Editing a minibinder against a bacterial pyridoxamine 5'-phosphate oxidase N-terminal domain-containing protein

The starting design is a 78-residue minibinder that lays its second helix across the target, with the following loop and third helix adding contacts on either side. The target is a bacterial pyridoxamine 5'-phosphate oxidase N-terminal domain-containing protein.

Target sequence: MVNENPMNHDALSQFANQQYLNLESFKRDGTAVQTPLWFAEDNGTLYVYTMAKAWKVKRIRRNPRVRITPCTMRGKVTGQWVEAEAHIVDGTAAQHGQTLLLQKYGWMKQVGNIFSRLMKRERIVMTINLKT

Starting design: GFSPAALHILFQNDDLFAAFMAELREEIDVLSGDPDDPDDDEDDIAMAEYLARLADSLFDMYAEYKTNPDFRRYLAAN

Predicted starting complex, target first:
């Protein structure tokens, strides 16, 4: 049995088998804003999908520091907050994130893609890497 | 608002509800603004607040739909 209290519990493991994370991004005055998101994980990197014009994206462009925790669909925190960095990606990394999210969420993600196209809302992918 | 028939369609499929709420959340974020940011639009902020209340109501009704057969029947019939 793995010791539940090594001094450096694997913060990534709490995101296994989870559908949502709650993302905290920060305003200029340091106030945190929580936004629940779908995510997919691959090799220690989490990928999220969001509208390009969302305020979380503007905050992250200014300050890539974020905190994340698993949560319910409604946003209720179910784990521990961990420090991370978020970065907007394009090209191959964005395509990889889109593929992972499509595999995990299936037609739900495709409905969102179609809706964004109809509403002319551009979507982007961000990577989230935990700070160690 | 939503008609009973539209709510029935939305609530009977858990994946559809999840997809719709994810889209609604993203729209709320786009409209929310930052009151200290000069680019904020008062009409957008008001809409975001309205949509946030709508989202809370939809979550409450979805929970009721899952647990109350009379509510399910009402929505299905109307």
């Amino acid at each position: 049995m793995v010791n539940e209290n090594p001094m450096n519990h694997d913060a990534l493991s709490q995101f296994a088998n989870q559908q949502y994370l709650n993302l905290e991004s920060f305003k200029r005055d340091g106030t945190a804003v929580q936004t629940p998101l779908w995510f997919a994980e691959d090799n220690g990197t989490l990928y999220v999908y969001t509208m390009a014009k969302a305020w979380k994206v503007k905050r992250i462009r200014r300050n890539p520091r974020v905190r994340i925790t698993p949560c319910t669909m409604r946003g209720k925190v179910t784990g521990q907050w961990v420090e991370a960095e978020a970065h907007i990606v394009d090209g191959t990394a964005a395509q990889h994130g889109q593929t992972l999210l499509l595999q995990k969420y299936g037609w739900m993600k495709q409905v969102g893609n179609i809706f964004s196209r109809l509403m002319k809302r551009e979507r982007i992918v961000m990577t989230i890497n935990l700070k160690t | 608002g939503f008609s009973p028939a539209a709510l029935h369609i939305l609530f009977q499929n858990d994946d559809l509800f999840a997809a719709f709420m994810a889209e609604l959340r993203e729209e709320i974020d786009v409209l929310s603004g930052d009151p200290d940011d000069p680019d904020d639009d008062e009409d957008d902020i008001a809409m975001a607040e309205y949509l946030a209340r709508l989202a809370d109501s939809l979550f409450d009704m979805y929970a009721e739909y899952k647990t109350n057969p009379d509510f399910r029947r009402y929505l299905a019939a109307n």

The binder's second helix runs from the target's W107 and M108, past its M73 and W38, to its W55 and K56, while the third helix meets the target's M73 and R74. All structures here are computed, and the verdicts on binding come from those models rather than from measurement. Each candidate is compared with the reference, the best design so far, and every edit is to the binder.

1. Problem: Is D60N predicted to enhance affinity, reduce it or be neutral? Solution: Neutral, so the reference stays. In the third helix, D60 forms a salt bridge with target R74, and asparagine hydrogen-bonds to the same arginine. A neutral polar partner appears sufficient here.

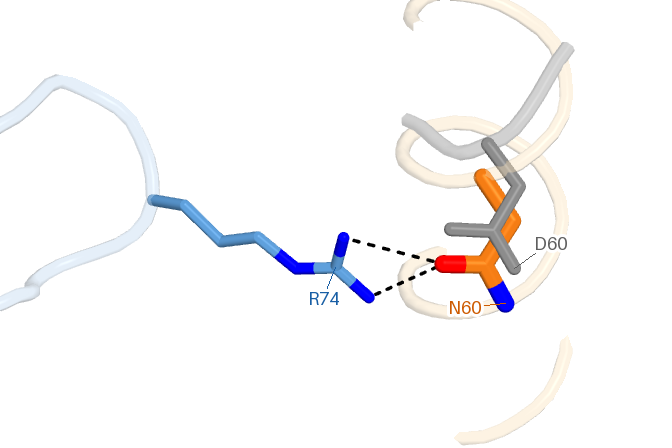
D60N beside target R74, with the old side chain gray, the new one orange and target residues blue. Dashes in these pictures mark polar contacts in a single prediction; the description keeps to bonds found in a majority of the models.

2. Problem: Is the candidate with D15F, D56V and F59D a stronger predicted binder than the reference? Solution: No, far weaker, and it is dropped. D15 lies against target W107 and M108, D56 pairs with target R74, and F59 rests on target M73 and R74. The candidate has no reliable placement, and the blame cannot be divided among its edits.

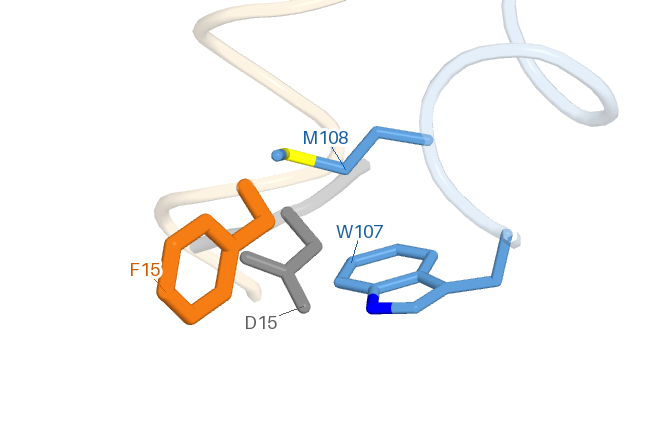
D15F with target W107 and M108.

3. Problem: After A18W, E23S and D37L, how well is the binder expected to bind? Solution: Probably far less well, so none is kept. In the reference, A18 touches target M73, E23 forms a salt bridge with target R123, and loop residue D37 leans on target W55. The model no longer settles on a pose. Added bulk and lost charge are both plausible causes.

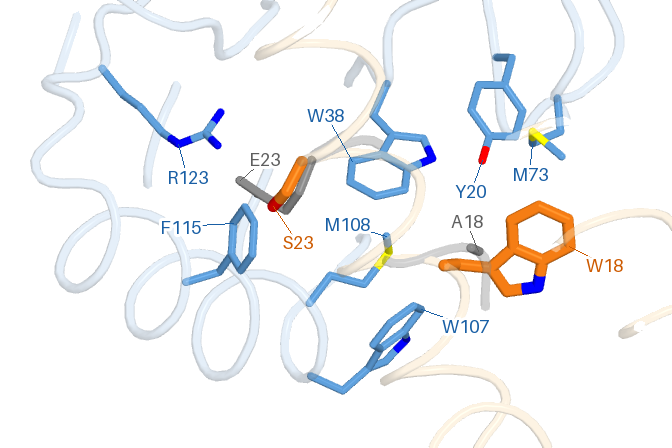
E23S and A18W with target residues including M73, F115 and R123.

4. Problem: Is L16V likely to reinforce the modelled interaction? Solution: No, it is likely left as is, and leucine stays. L16, in the second helix, only grazes target W107. Valine sits against that ring more definitely, without evident benefit.

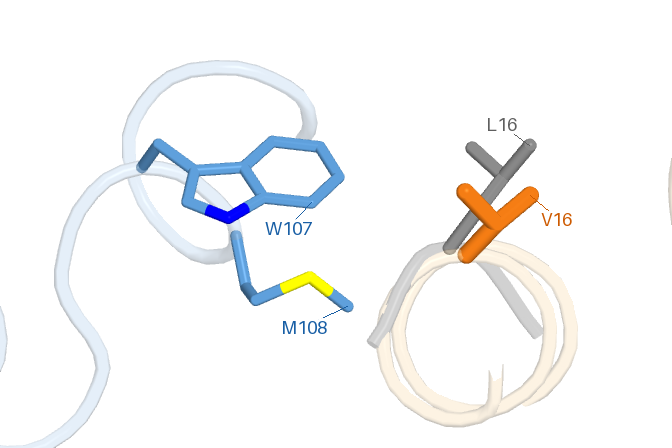
L16V with target W107 and M108.

5. Problem: How should L16W, E26G and E27D together be categorised? Solution: Strongly affinity-reducing in the prediction, and they are discarded. L16 is marginal, but E26 hydrogen-bonds to target T50 and the M51 backbone and pairs with target K56, while E27 pairs with target R121. Glycine removes a side chain and tends to loosen helices, and aspartate has less reach. No dependable pose remains to separate these effects.

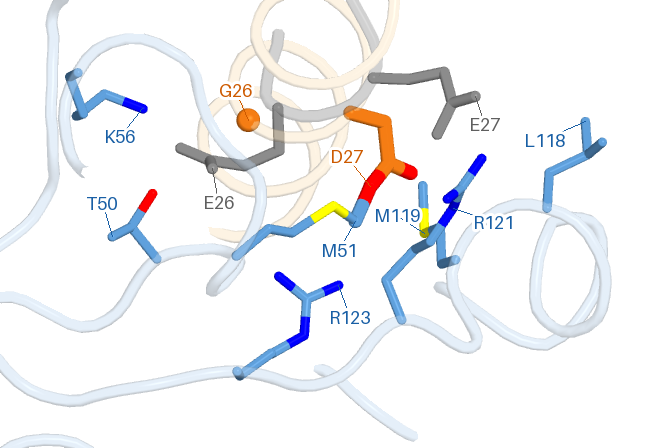
E26G and E27D with target residues including T50, M51, K56 and R121.

6. Problem: Does F59I give a stronger predicted binder? Solution: No, a far weaker one, so phenylalanine stays. Its ring extends from the third helix over target M73 and R74. With isoleucine the docking becomes uncertain, suggesting that hydrophobicity alone cannot replace a broad, flat side chain.

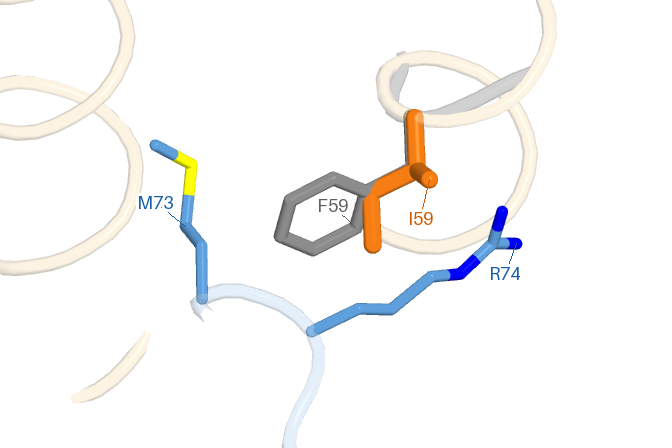
F59I with target M73 and R74, the variant laid onto the earlier design's pose.

7. Problem: What is the expected binding after D29E? Solution: Probably weaker than before, and the edit is set aside. Binder D29, late in the second helix, hydrogen-bonds to the backbone of target W55 and pairs with target K56. Glutamate keeps both links and reaches target R59, but the binder shifts, losing contact between D15 and target M108 and between A22 and target W38. The extra length may cost more in fit than it gains locally.

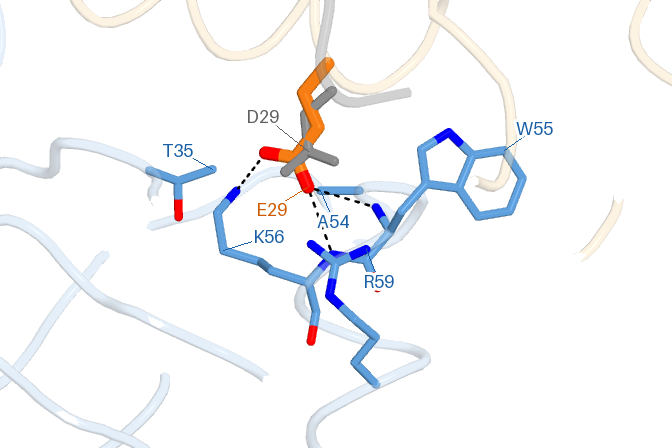
D29E with target residues including W55, K56 and R59.

8. Problem: Is the predicted interaction reinforced by E23R? Solution: No, it is severely undermined, and glutamate stays. From the middle of the second helix, E23 lies against target G112 and F115 and pairs with target R123. Arginine would put a positive charge near target R121 and R123, which may be why no convincing pose emerges.

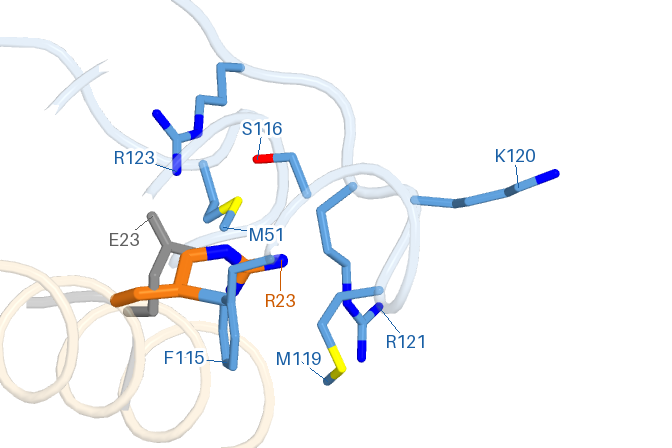
E23R with target residues including F115, R121 and R123.

9. Problem: In the prediction, which category fits D15S, A19S and E26K together? Solution: Strongly affinity-reducing, so none is carried forward. D15 and A19 lie along the target helix bearing W107, M108 and V111, where serines offer little nonpolar surface. E26K turns the partner of target K56 into a like charge. Any of these could contribute to the loss of a reliable pose.

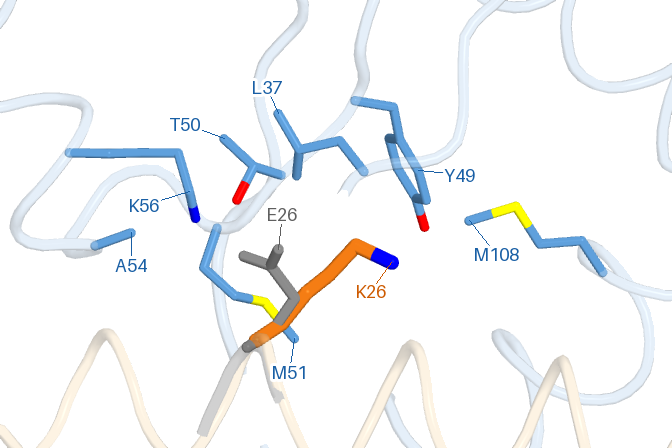
E26K with target residues including T50, M51 and K56.

10. Problem: Do F2L, D40P and E42P make a stronger predicted binder? Solution: No, a weaker one, and the reference stands. F2, near the N-terminus, and E42, in the third helix, have no lasting target contact, while loop residue D40 brushes target W55. Leucine reaches target I114, but neither proline engages the target. The binder shifts, parting D15 from target M108 and A22 from target W38, though which edit moves it is unclear.

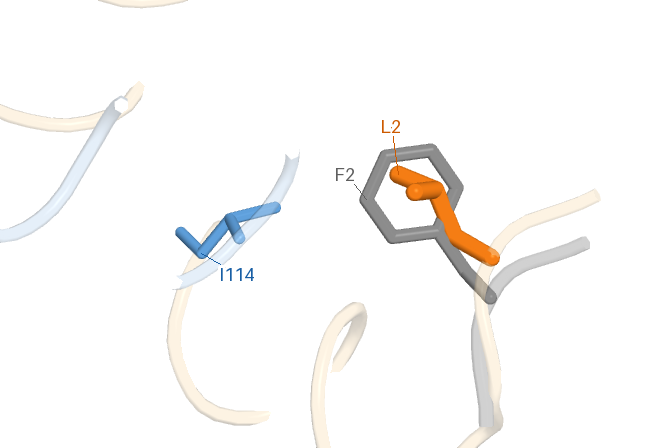
F2L with target I114, the old binder laid onto the new pose.

11. Problem: After A18F, how well is the binder expected to bind? Solution: Probably less well, so alanine stays. Both side chains touch target M73 from the second helix, and binder D37 gains a salt bridge with target K58. The contacts do not explain the decline, although the ring may be too bulky here.

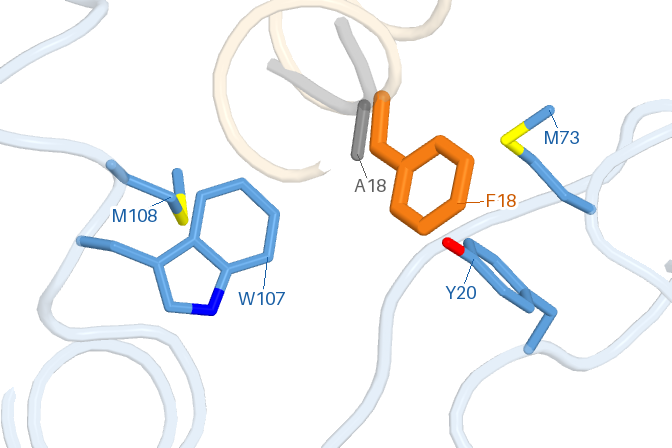
A18F with target Y20, M73, W107 and M108.

12. Problem: Is A18R likely to reinforce the modelled interaction? Solution: No, it is likely much undermined, and the edit is dropped. Arginine still touches target M73, and binder S32 gains a hydrogen bond to target W55. Again the contacts show no clear cause, but the results with phenylalanine and arginine together suggest a preference for a small residue.

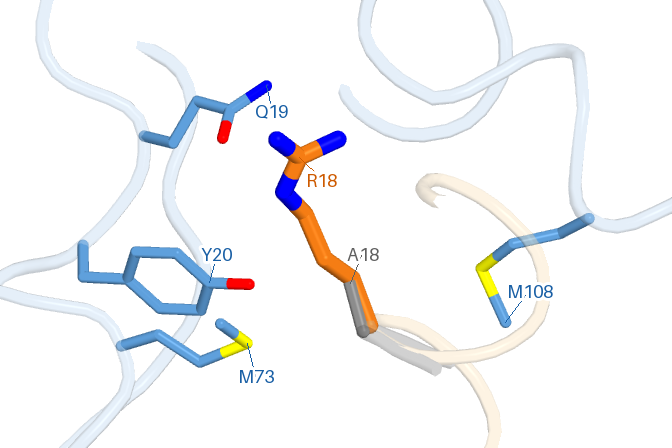
A18R with target Q19, Y20, M73 and M108.

13. Problem: How is the predicted effect of L16Y categorised? Solution: Affinity-neutral, leaving the reference unchanged. Tyrosine rests against target W107, which leucine hardly reaches. Since valine gives the same result, this position seems to tolerate varied shapes without rewarding the added contact.

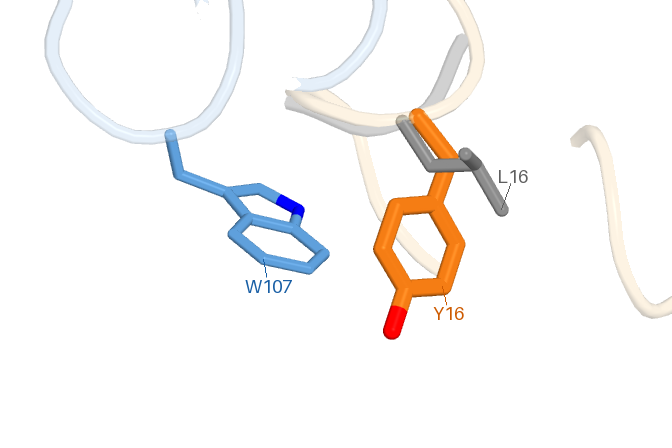
L16Y with target W107.

14. Problem: Is the E26V candidate predicted to bind more strongly? Solution: No, far more weakly, and glutamate stays. Valine cannot make the side-chain hydrogen bonds to target T50 and M51 or the salt bridge with target K56, and the model finds no trustworthy placement. This single edit isolates the importance of E26, probably through that polar network.

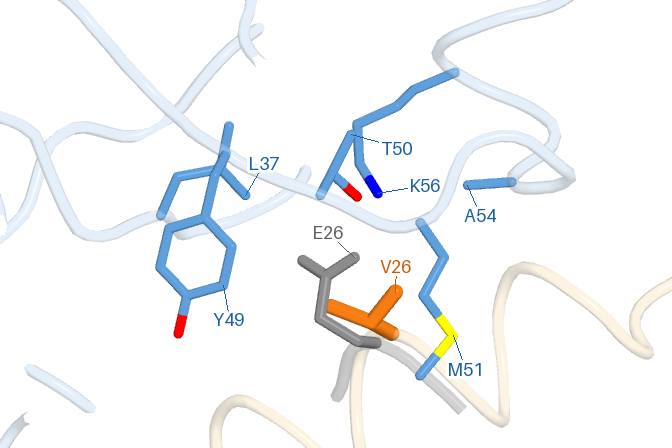
E26V with target residues including T50, M51 and K56.

15. Problem: What binding is expected after R25F? Solution: Probably better than before, and this candidate becomes the reference. R25, in the second helix, lies against target P36 and R74 and hydrogen-bonds to the backbone of target M73 and R74. Phenylalanine merely brushes target P36 and M73, so contacts do not explain the gain. Removing a positive charge beside target R74 may help.

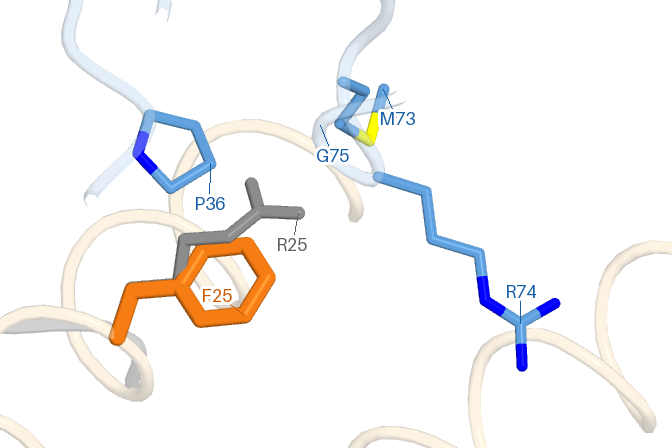
R25F with target P36, M73, R74 and G75.

16. Problem: Do F25Y, E26S and D34F reinforce the predicted interaction? Solution: No, they greatly undermine it, and none is kept. F25 touches the target lightly, and loop residue D34 leans on target W55. No credible pose survives. Losing the E26 network is the likeliest cause, given E26V, but the other edits are not tested separately.

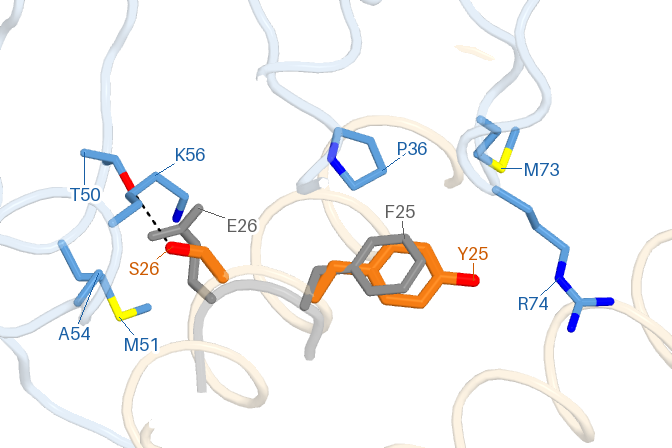
E26S and F25Y with target residues including P36, T50, K56 and M73.

17. Problem: Which predicted category fits F20Y, A22Q and D40S together? Solution: Strongly affinity-enhancing, and all three enter the new reference. In the second helix, A22 touches target W38, while the longer glutamine also reaches target Y20. Binder position 20 has no lasting target contact before or after, and position 40 still only skims target W55. Elsewhere, F25 settles onto target P36, D29 adds a backbone-to-backbone hydrogen bond with target W55, and D34 pairs with target R59. Glutamine filling space beside the aromatic rings is a plausible explanation, but no candidate isolates it.

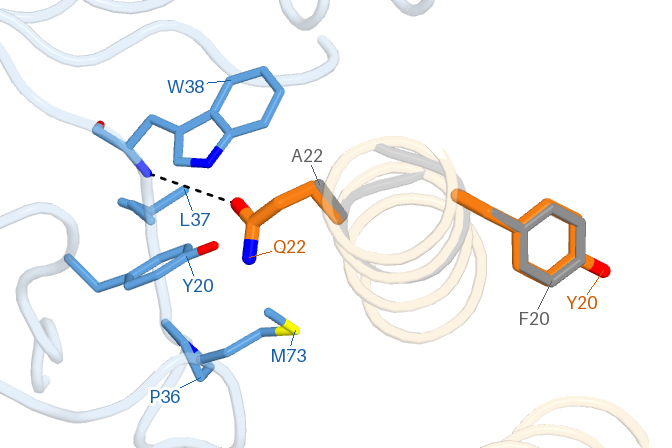
A22Q and F20Y with target residues including Y20, P36 and W38.

18. Problem: Is the F59T candidate a stronger predicted binder than the reference? Solution: No, weaker, so phenylalanine stays. Threonine hydrogen-bonds to target R74 but gives up the ring's packing on target M73 and R74. Binder M21 and F25 now touch target M73, while A18 loses it, and D56 loses a hydrogen bond to target R74. As with isoleucine, a smaller, branched side chain seems a poor substitute.

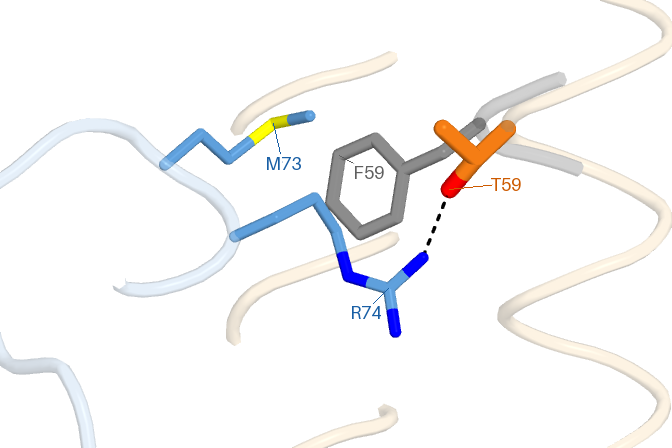
F59T with target M73 and R74.

The best design overall is candidate 17, which carries F20Y, A22Q, R25F and D40S. It has a confidently modelled interface and is predicted to bind far better than the start.

Final design: GFSPAALHILFQNDDLFAAYMQELFEEIDVLSGDPDDPDSDEDDIAMAEYLARLADSLFDMYAEYKTNPDFRRYLAAN

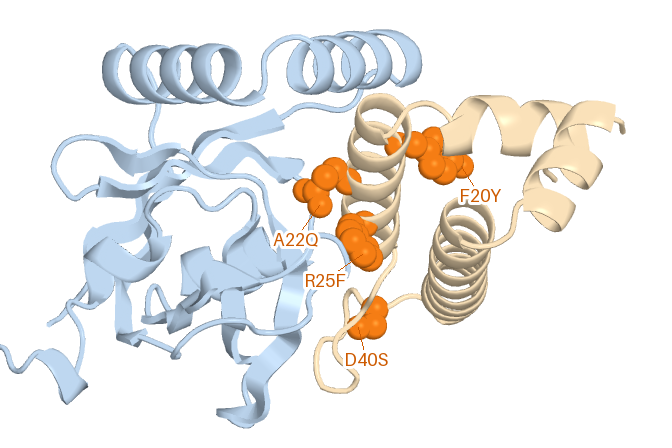
The whole final complex, with the target pale blue, the binder pale orange and side chains that differ from the start as orange spheres.

For this target, the predictions favor a helix that presents acidic side chains to basic patches. Binder E26 serves target T50, M51 and K56, E23 meets target R123, and D29 suits target W55 and K56 better than the longer glutamate does. Binder E27, D56 and the acidic loop add salt bridges, though their individual worth is untested.

For packing, the predictions favor phenylalanine at binder position 59 over target M73 and R74, small alanine at 18, and phenylalanine rather than arginine at 25. Glutamine at 22, against target Y20 and W38, is favored as part of a set with F20Y and D40S. Binder position 16 accepts valine or tyrosine, and 60 accepts asparagine. The changes to avoid are removing the acid at 26, reversing the charge at 23, enlarging 18 or 29, and giving up the ring at 59.